The target is a ferredoxin from a bacterium of the FCB group.

Target sequence: MPIKVTHLREKCIGCGSCAETDPNHWTMSSKDGKAILKKSQKKGKYFIRKIDEIFLEDTKQAAELCPVNIIEVHDHSVKKKALCEQLPE

Starting binder sequence: GPPLVTDEDVEELYRVVEELDPNEPDGIRARKMLDILRRNVRSKSAERRRRANFFFRNVVPELEKIFGRPIVPKWLQQ

Co-folded model of the target and the binder:
């Protein structure tokens, strides 16, 4: 089950911690010094990507290291049958 | 280009944040930013050292939000 990662890039201060700890999913822009969530889609202010759940710990670590707390990880790796959120199918 | 940010620049910022309670959220966040900045300044990677200038300039406004006032020492202004 993929995890969902969101990034409020406009608030990024360019510390580089996410790209250092999780280089498979993050890189730093040479144009504005802010982090890029690789292969993400912009939706409003947020950049959003679904990532394989095997990378959950790497992704959580990147989010924890962000000093402005603009990386969110929506963890579905513990599959709860009580997960009531129904997506249109 | 402009001179790279130095260890001394970062140490001055540590002195600025000394008054913040290290167990309160604002104090924890301020020190976290400075720890990361210091690591970038000390990196063997020239790319990370150059990026430290961008990061340093963004740390100052974040600290000013925490303090509610200007905090940039004169020698750090560029």
């Amino acid at each position: 089950m993929p995890i969902k990662v969101t990034h409020l890039r406009e608030k990024c201060i360019g510390c580089g911690s996410c790209a250092e700890t999780d280089p498979n999913h993050w890189t730093m822009s040479s144009k504005d010094g802010k982090a890029i969530l690789k292969k993400s889609q912009k939706k409003g202010k947020y950049f959003i990507r679904k990532i394989d759940e095997i990378f959950l710990e790497d992704t959580k670590q990147a989010a924890e290291l962000c000093p402005v707390n603009i990386i969110e990880v929506h963890d579905h790796s513990v599959k709860k049958k009580a997960l009531c959120e129904q997506l249109p199918e | 280009g402009p001179p790279l940010v130095t260890d001394e620049d970062v140490e001055e910022l540590y002195r600025v944040v000394e008054e913040l309670d290290p167990n309160e959220p604002d104090g924890i966040r301020a020190r976290k930013m400075l720890d990361i900045l210091r690591r970038n300044v000390r990196s063997k990677s020239a790319e990370r050292r150059r990026r430290a200038n961008f990061f340093f300039r963004n740390v100052v406004p974040e600290l000013e939000k925490i303090f509610g006032r200007p905090i940039v020492p004169k020698w750090l202004q560029q």

All structures and binding effects described here are computed predictions, and none is an experimental measurement.

The first step makes three mutations in helix 3 of the binder: lysine in place of Arg51, tyrosine in place of Phe55 and histidine in place of Glu62. The combination is computed to be unfavorable. In the starting design, Arg51 rests on the target's Met28, Phe55 covers its Ile13, Gly14 and Cys15, and Glu62 only grazes its Ile13 and Val68. The variant has no reliably modelled position on the target, and this step alone cannot say which mutation is responsible. The starting design remains the incumbent, the best so far.

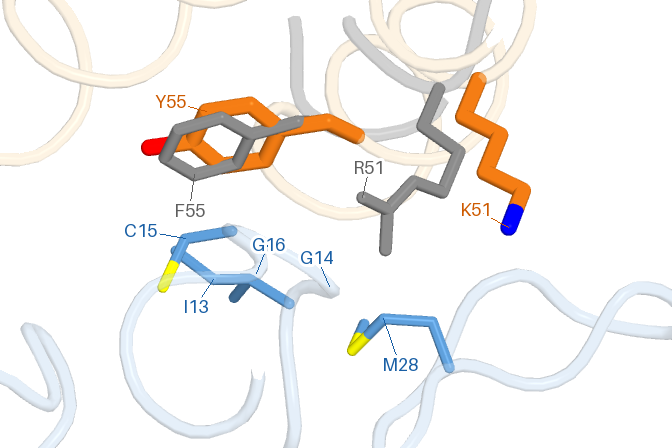
Tyrosine in place of Phe55 and lysine in place of Arg51, near target residues Ile13 to Gly16 and Met28, with old side chains gray, new ones orange and the target's residues blue. Throughout, dashed lines are the polar contacts of just the one model drawn; the text goes by what most predictions agree on, which may be fewer bonds.

With phenylalanine in place of Asn40, in helix 2 of the binder, computed binding goes down. The asparagine forms a hydrogen bond to the backbone of the target's Cys15, which a phenyl ring cannot do. Loss of that polar anchor may contribute, although the new complex is too uncertain to show it.

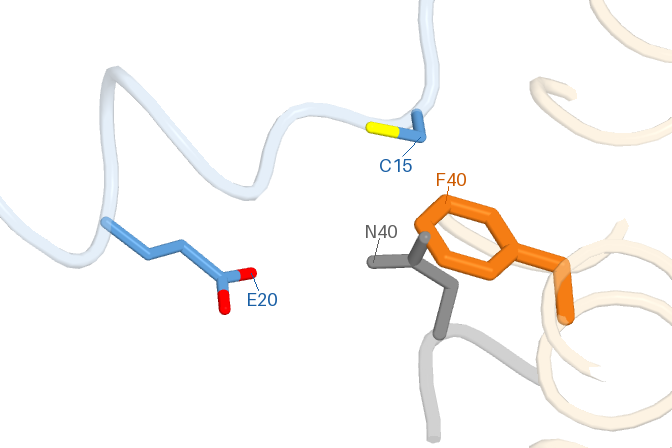
Phenylalanine in place of Asn40, with the target's Cys15 and Glu20.

Tyrosine in place of the binder's Asn40 underperforms in silico, again without a dependable bound arrangement. Tyrosine can form a hydrogen bond, but its hydroxyl lies much farther from the main chain than the asparagine amide does. Both six-membered rings may simply be too bulky for the space beside the target's Cys15.

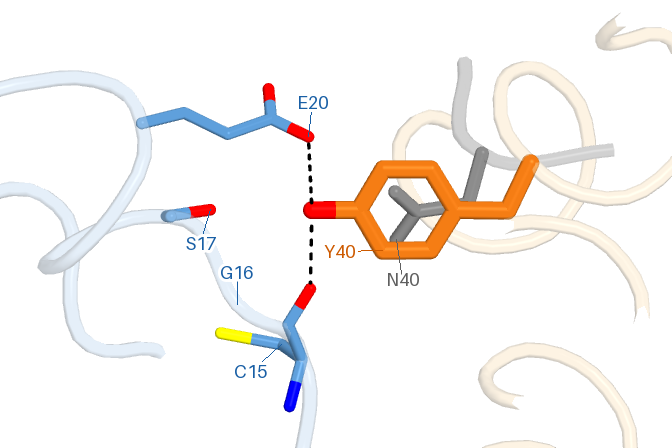
Tyrosine in place of Asn40, with the target's Cys15, Gly16, Ser17 and Glu20.

Taken alone, tyrosine in place of the binder's Phe55 leaves computed binding about level, and the incumbent stays. The new ring covers the same target residues, Ile13, Gly14 and Cys15, so the added hydroxyl appears to be tolerated without being useful. Elsewhere, the binder's Lys32 loses its contact with the target's Leu65, and the binder's Met33 its contact with the target's Pro67, at no evident net cost.

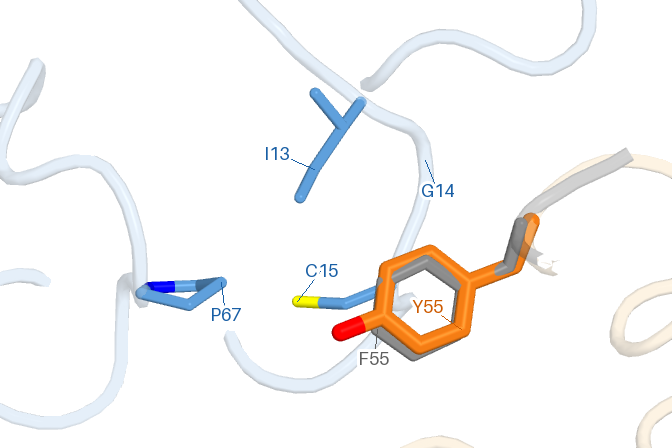
Tyrosine in place of Phe55, with the target's Ile13, Gly14, Cys15 and Pro67.

Lysine in place of the binder's Arg51, by itself, gives a poorer predicted binder whose placement is uncertain. The positive charge is retained, so charge alone evidently does not satisfy this position. Lysine may be less able than arginine, with its flat guanidinium group, to lie against the target near Met28. This mutation could be enough to account for the result of the first step.

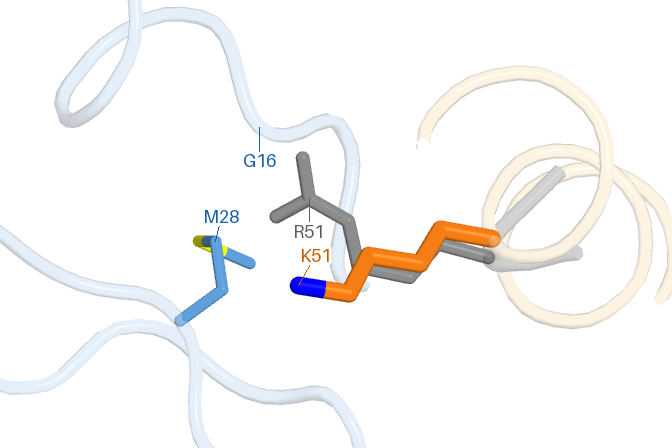
Lysine in place of Arg51, with the target's Gly16 and Met28.

The next step puts methionine in place of Arg29, methionine in place of Arg51 and glutamate in place of Val72 in the binder. Together they are computed to be roughly neutral and are not kept. Position 29, in helix 2, still only brushes the target's Pro67 and Val68, and position 72 lies in a loop with no lasting target contact. Met51 leans on the target's Gly33 instead of Met28. The binder's Phe54 gains a contact with the target's Lys34, while the binder's Arg48 loses its salt bridge to the target's Glu20. Position 51 can thus do without a charge in this combination, though gains and losses may be cancelling.

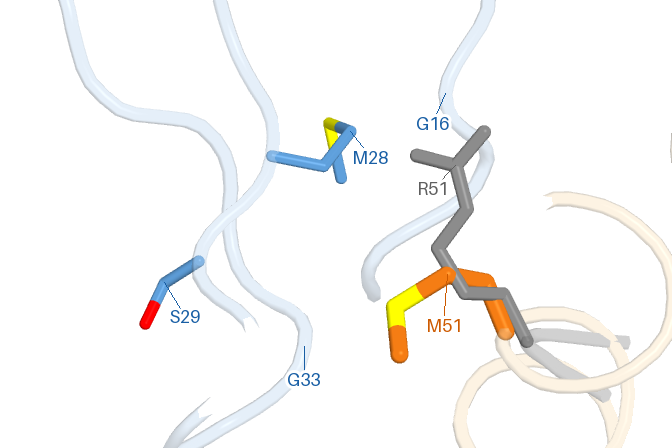
Methionine in place of Arg51, with the target's Gly16, Met28, Ser29 and Gly33.

Histidine in place of Asn58, in the binder's helix 3, is computed to be unfavorable. The compact asparagine sits against the target's Ile13, and a larger, rigid ring may not fit there. No trustworthy model of the complex emerges to test that reading.

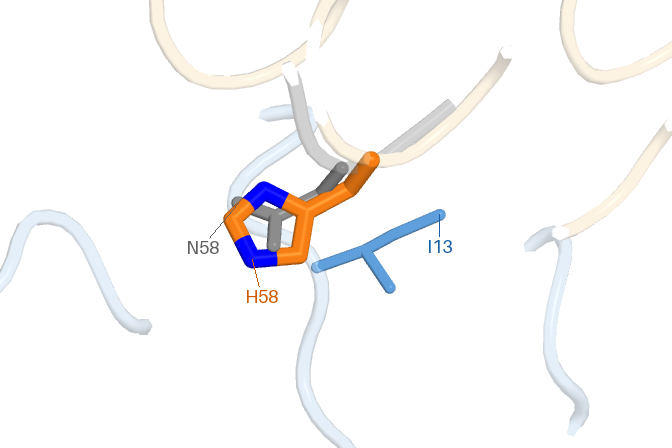
Histidine in place of Asn58, with the target's Ile13.

With phenylalanine in place of Lys32, in the binder's helix 2, computed binding is essentially unchanged, so the lysine stays. The ring preserves the contacts with the target's Leu65 and Pro67 but gives up a hydrogen bond to the backbone of its Glu64. Either that bond is worth little, or the larger nonpolar surface makes up for it.

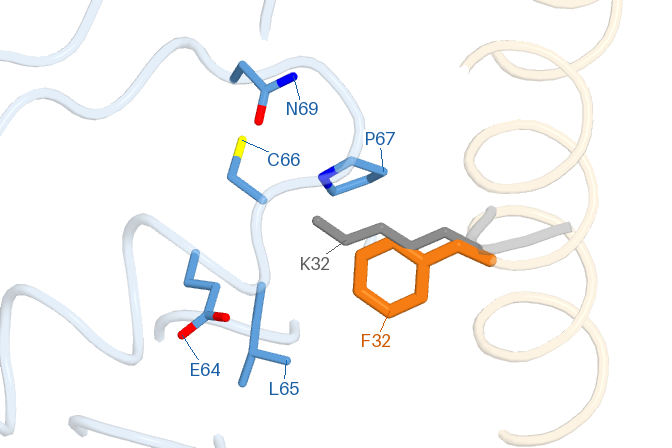
Phenylalanine in place of Lys32, with target residues Glu64 to Pro67 and Asn69.

A binder with threonine in place of Ile36, tyrosine in place of Arg48 and histidine in place of Arg51 underperforms in silico. In the incumbent, Ile36 reaches from helix 2 to the target's Cys15 and Pro67, while in helix 3 Arg48 pairs with the target's Glu20 and Arg51 lies on its Met28. Tyrosine cannot keep the salt bridge, and threonine offers less nonpolar surface than isoleucine. With three contact residues changed and no credible bound model, however, the cost cannot be assigned to any one.

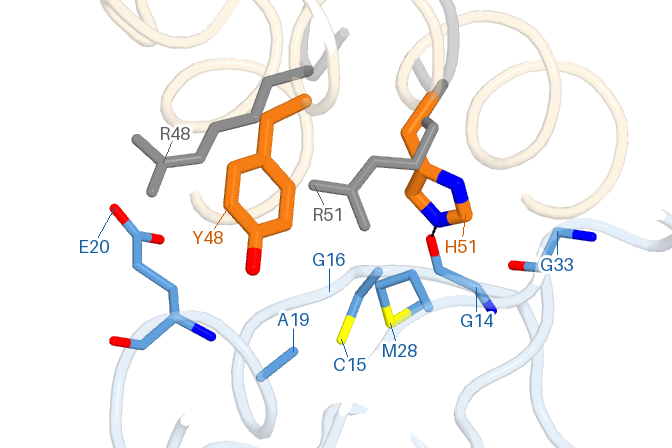
Histidine in place of Arg51 and tyrosine in place of Arg48, with target residues including Gly14, Cys15, Glu20 and Met28.

Tryptophan in place of the binder's Arg29 makes computed binding go down, and the way the two proteins meet becomes uncertain. The arginine makes only glancing contact with the target's Pro67 and Val68, so little is lost by removing it. More plausibly, the broad, stiff indole is hard to accommodate beside this target loop.

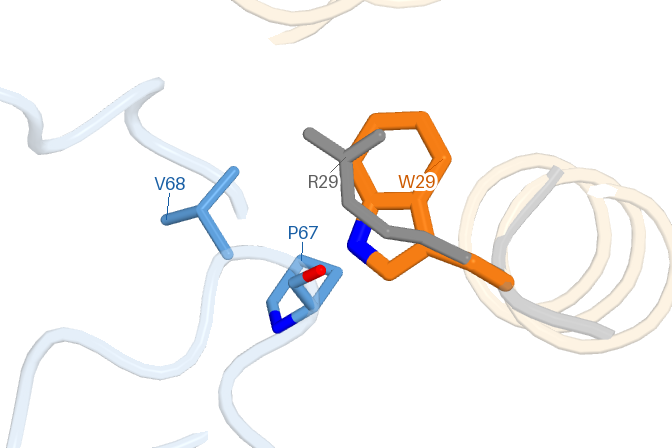
Tryptophan in place of Arg29, laid onto the earlier design's pose, with the target's Pro67 and Val68.

Lysine in place of Pro61, in the binder's helix 3, is computed to be strongly favorable, and this variant becomes the incumbent. Neither residue has a sustained contact with the target. The only new contact is between the binder's Phe54 and the target's Lys34, which also appeared in a neutral variant and hardly explains so large a gain. A likelier cause lies within the binder. Proline lacks the backbone NH needed for helical hydrogen bonding, so replacing it may steady the helix that presents Phe54, Phe55 and Asn58.

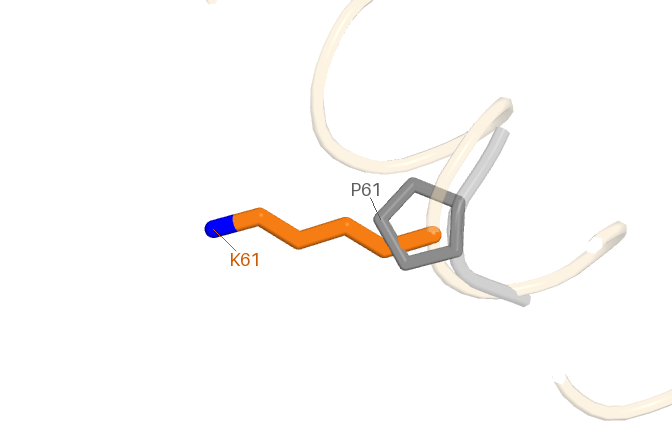
Lysine in place of Pro61, with no target residue close enough to be drawn.

Isoleucine in place of Met33, in the binder's helix 2, yields a much poorer predicted binder than the new incumbent. Both side chains touch the target's Ile13 and Pro67, so the contacts do not explain the drop. Shape may matter, since a slender, flexible methionine can adapt to a space that a branched side chain fills awkwardly.

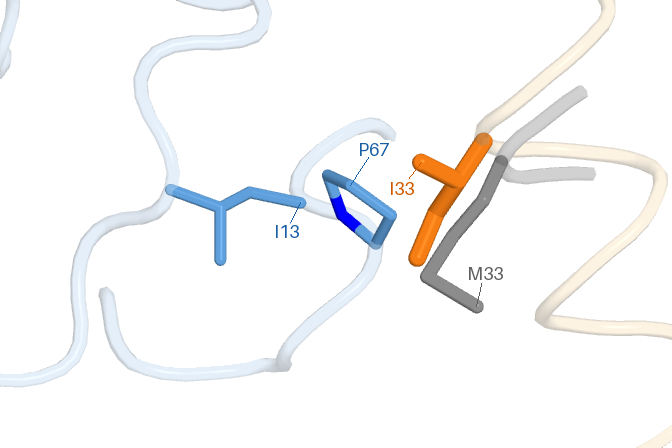
Isoleucine in place of Met33, with the target's Ile13 and Pro67.

On its own, methionine in place of the binder's Arg29 outperforms the incumbent in silico and is carried forward with Lys61. Where arginine skimmed the target's Pro67 and Val68, methionine settles onto Val68. A flexible nonpolar chain seems to suit this hydrophobic spot better than either a charged group or a bulky indole. The same mutation formed no such contact in the earlier neutral trio, so its benefit may depend on the rest of the binder.

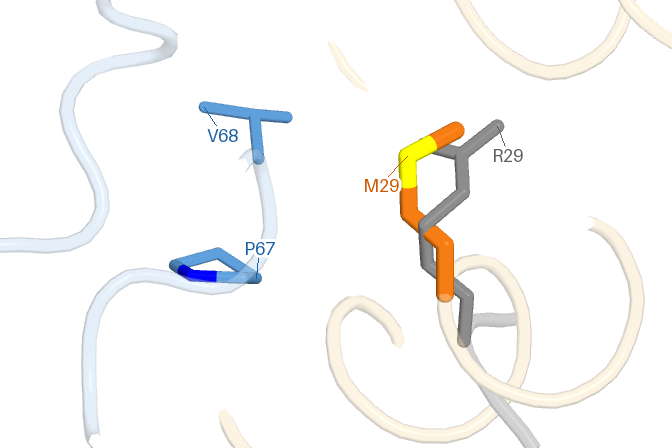
Methionine in place of Arg29, with the target's Pro67 and Val68.

Arginine in place of the binder's Trp75 has no appreciable effect on computed binding and is not adopted. This loop position makes no persistent contact with the target in either form, which is consistent with its tolerating such different chemistry.

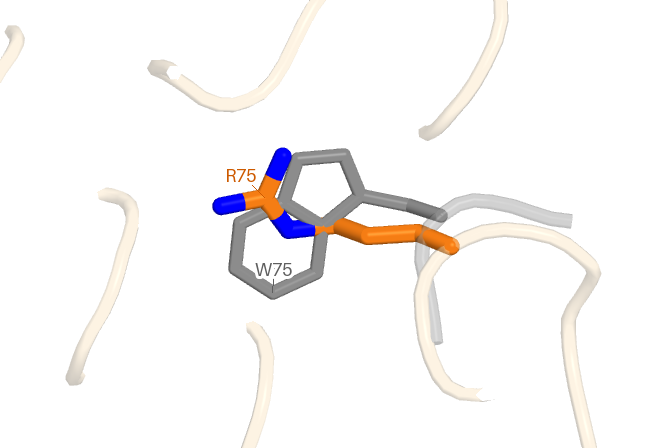
Arginine in place of Trp75, with no target residue close enough to be drawn.

The following step introduces leucine in place of Met33, lysine in place of Phe55 and aspartate in place of Glu62 in the binder. Computed binding goes down sharply, and no convincing complex is obtained. Met33 and Phe55 both bear on the target's Ile13, whereas Glu62 only just reaches it. Putting a charge over the target's uncharged Ile13 to Cys15 stretch could be costly, as could another branched residue at position 33, but the step does not separate these effects.

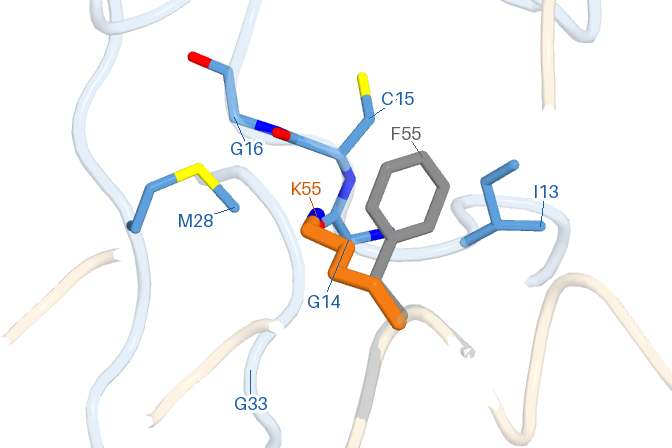
Lysine in place of Phe55, laid onto the earlier design's pose, with target residues Ile13 to Gly16, Met28 and Gly33.

Histidine in place of the binder's Asn40 is computed to be strongly unfavorable. Locally it looks sound, keeping the hydrogen bond to the backbone of the target's Cys15 and also resting against that residue. Elsewhere, though, the binder's Lys32, Arg48 and Phe55 lose their packing against the target's Leu65, Glu20 and Gly14, respectively. The ring may win its own contact by nudging the surrounding interface out of place.

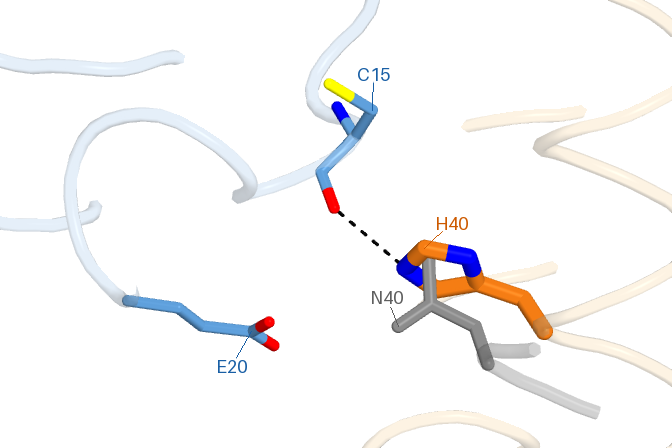
Histidine in place of Asn40, with the target's Cys15 and Glu20.

Threonine in place of Ile36, histidine in place of Asn40 and methionine in place of Phe55 together give a better predicted binder, and all three mutations pass into the incumbent. Thr36 keeps the contact with the target's Pro67 but withdraws from its Cys15. His40 both touches Cys15 and bonds to its backbone, and Met55 covers the target's Ile13 to Cys15 as the phenylalanine did.

The rest of the interface adjusts. The binder's Met33 trades the target's Pro67 for Val68, its Arg51 gains a contact with the target's Cys15, and its Asn58 gains a hydrogen bond to the backbone of the target's Asp32. The binder's Lys32 lets go of the target's Glu64 and Leu65. Because histidine alone was so costly, its value evidently depends on its neighbors. A smaller residue at 36 and a more pliable one at 55 may make room for it, though neither is tested alone.

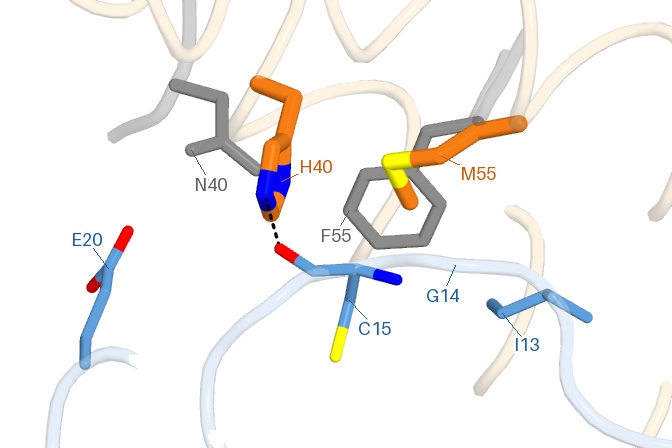
Methionine in place of Phe55 and histidine in place of Asn40, with the target's Ile13, Gly14, Cys15 and Glu20.

With isoleucine in place of Met33, glutamine in place of Asn58 and tyrosine in place of Val59, the binder underperforms the incumbent in silico by a wide margin. Ile33 leaves the target's Ile13 for Pro67 while staying on Val68. Asn58 had bonded to the backbones of the target's Ile13 and Asp32 and touched its Lys34, but the longer glutamine retains only packing on Ile13. In helix 3, Tyr59 also gives up the valine's contact with that residue.

The binder's Phe54 picks up contacts with the target's Ile13, Gly14 and Lys34, but its Arg51, Met55 and Glu62 lose packing on the target's Cys15, Gly14 and Lys11, respectively. The lost hydrogen bonds are a plausible cause, yet Ile33 was already damaging by itself, so their share is unknown.

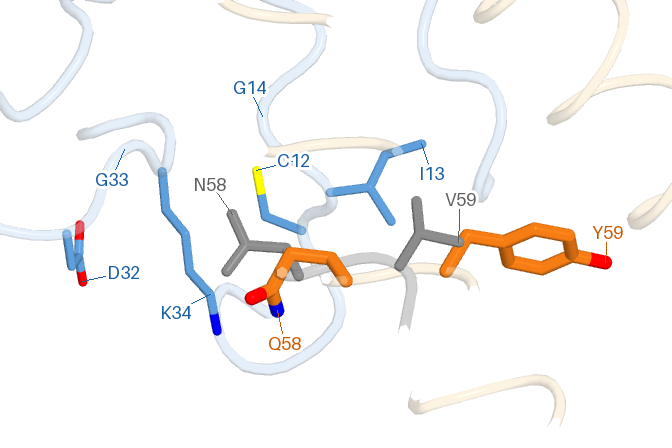
Glutamine in place of Asn58 and tyrosine in place of Val59, with target residues Cys12 to Gly14 and Asp32 to Lys34.

Lysine in place of the binder's Glu62 sends computed binding steeply down. In the incumbent, the glutamate lies against the target's Lys11 and forms a salt bridge with it. The mutation puts like charges side by side, and Lys62 makes only marginal contact with the target's Lys11, Ile13 and Val68. One helical turn away, the binder's Asn58 loses its hydrogen bond to the target's Asp32 and its contact with Lys34, suggesting that the disturbance spreads.

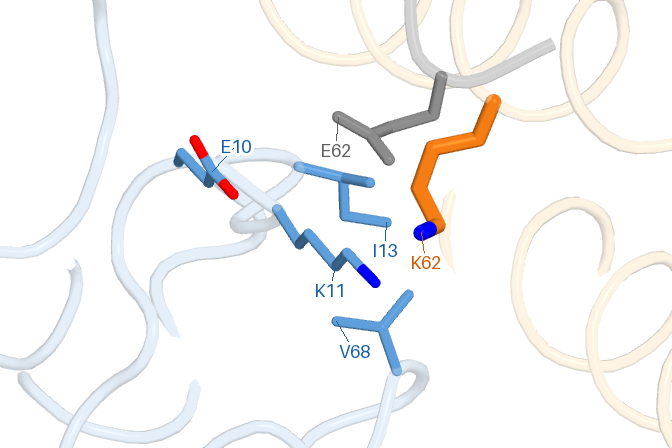
Lysine in place of Glu62, with the target's Glu10, Lys11, Ile13 and Val68.

The best design overall carries Met29, Thr36, His40, Met55 and Lys61. It is a far better predicted binder than the starting design, and its interface is modelled with confidence.

Final binder sequence: GPPLVTDEDVEELYRVVEELDPNEPDGIMARKMLDTLRRHVRSKSAERRRRANFMFRNVVKELEKIFGRPIVPKWLQQ

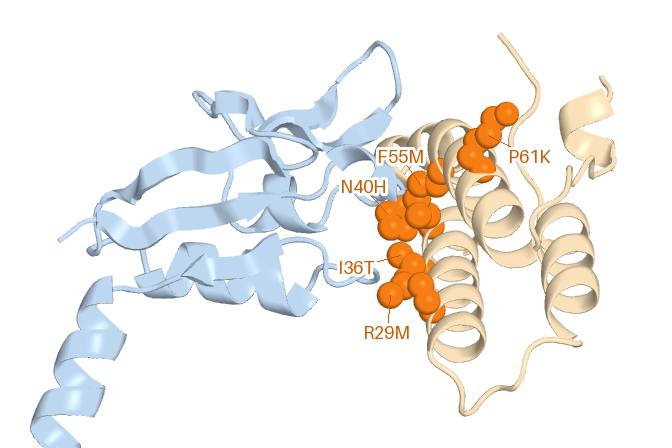
The whole final complex, with the target pale blue, the binder pale orange and the side chains that differ from the start as orange spheres.

The predictions favor a binder that surrounds the target's Ile13 to Cys15 loop with uncharged, adaptable side chains. Methionine at binder position 55 covers that stretch, Val59 adds a contact with its Ile13, and Met33 spans the target's Ile13 and Val68. Met29 and Thr36 cover the neighboring Val68 and Pro67 of the target. Short polar side chains engage the target's backbone, the binder's Asn58 at Ile13 and Asp32, and its His40 at Cys15. That histidine is favored only in the company of Thr36 and Met55.

Around this center, the preferred binder pairs Glu62 with the target's Lys11 and Arg48 with the target's Glu20, although the latter bridge is lost in one neutral variant. Its Arg51 lies along the target's Gly14 to Gly16, and its Phe54 rests on the target's Asp32 and Gly33. Helix 3, which carries these residues, fares much better in silico with lysine than with proline at position 61.

The predictions argue against tryptophan at binder position 29, isoleucine at 33, phenylalanine or tyrosine at 40, lysine at 51, histidine at 58 and a positive charge at 62. Lysine at 55, leucine at 33, glutamine at 58 and tyrosine at 59 are also suspect, but appear only in combinations. Binder positions 32 and 75 tolerate the substitutions tried and seem to offer little gain.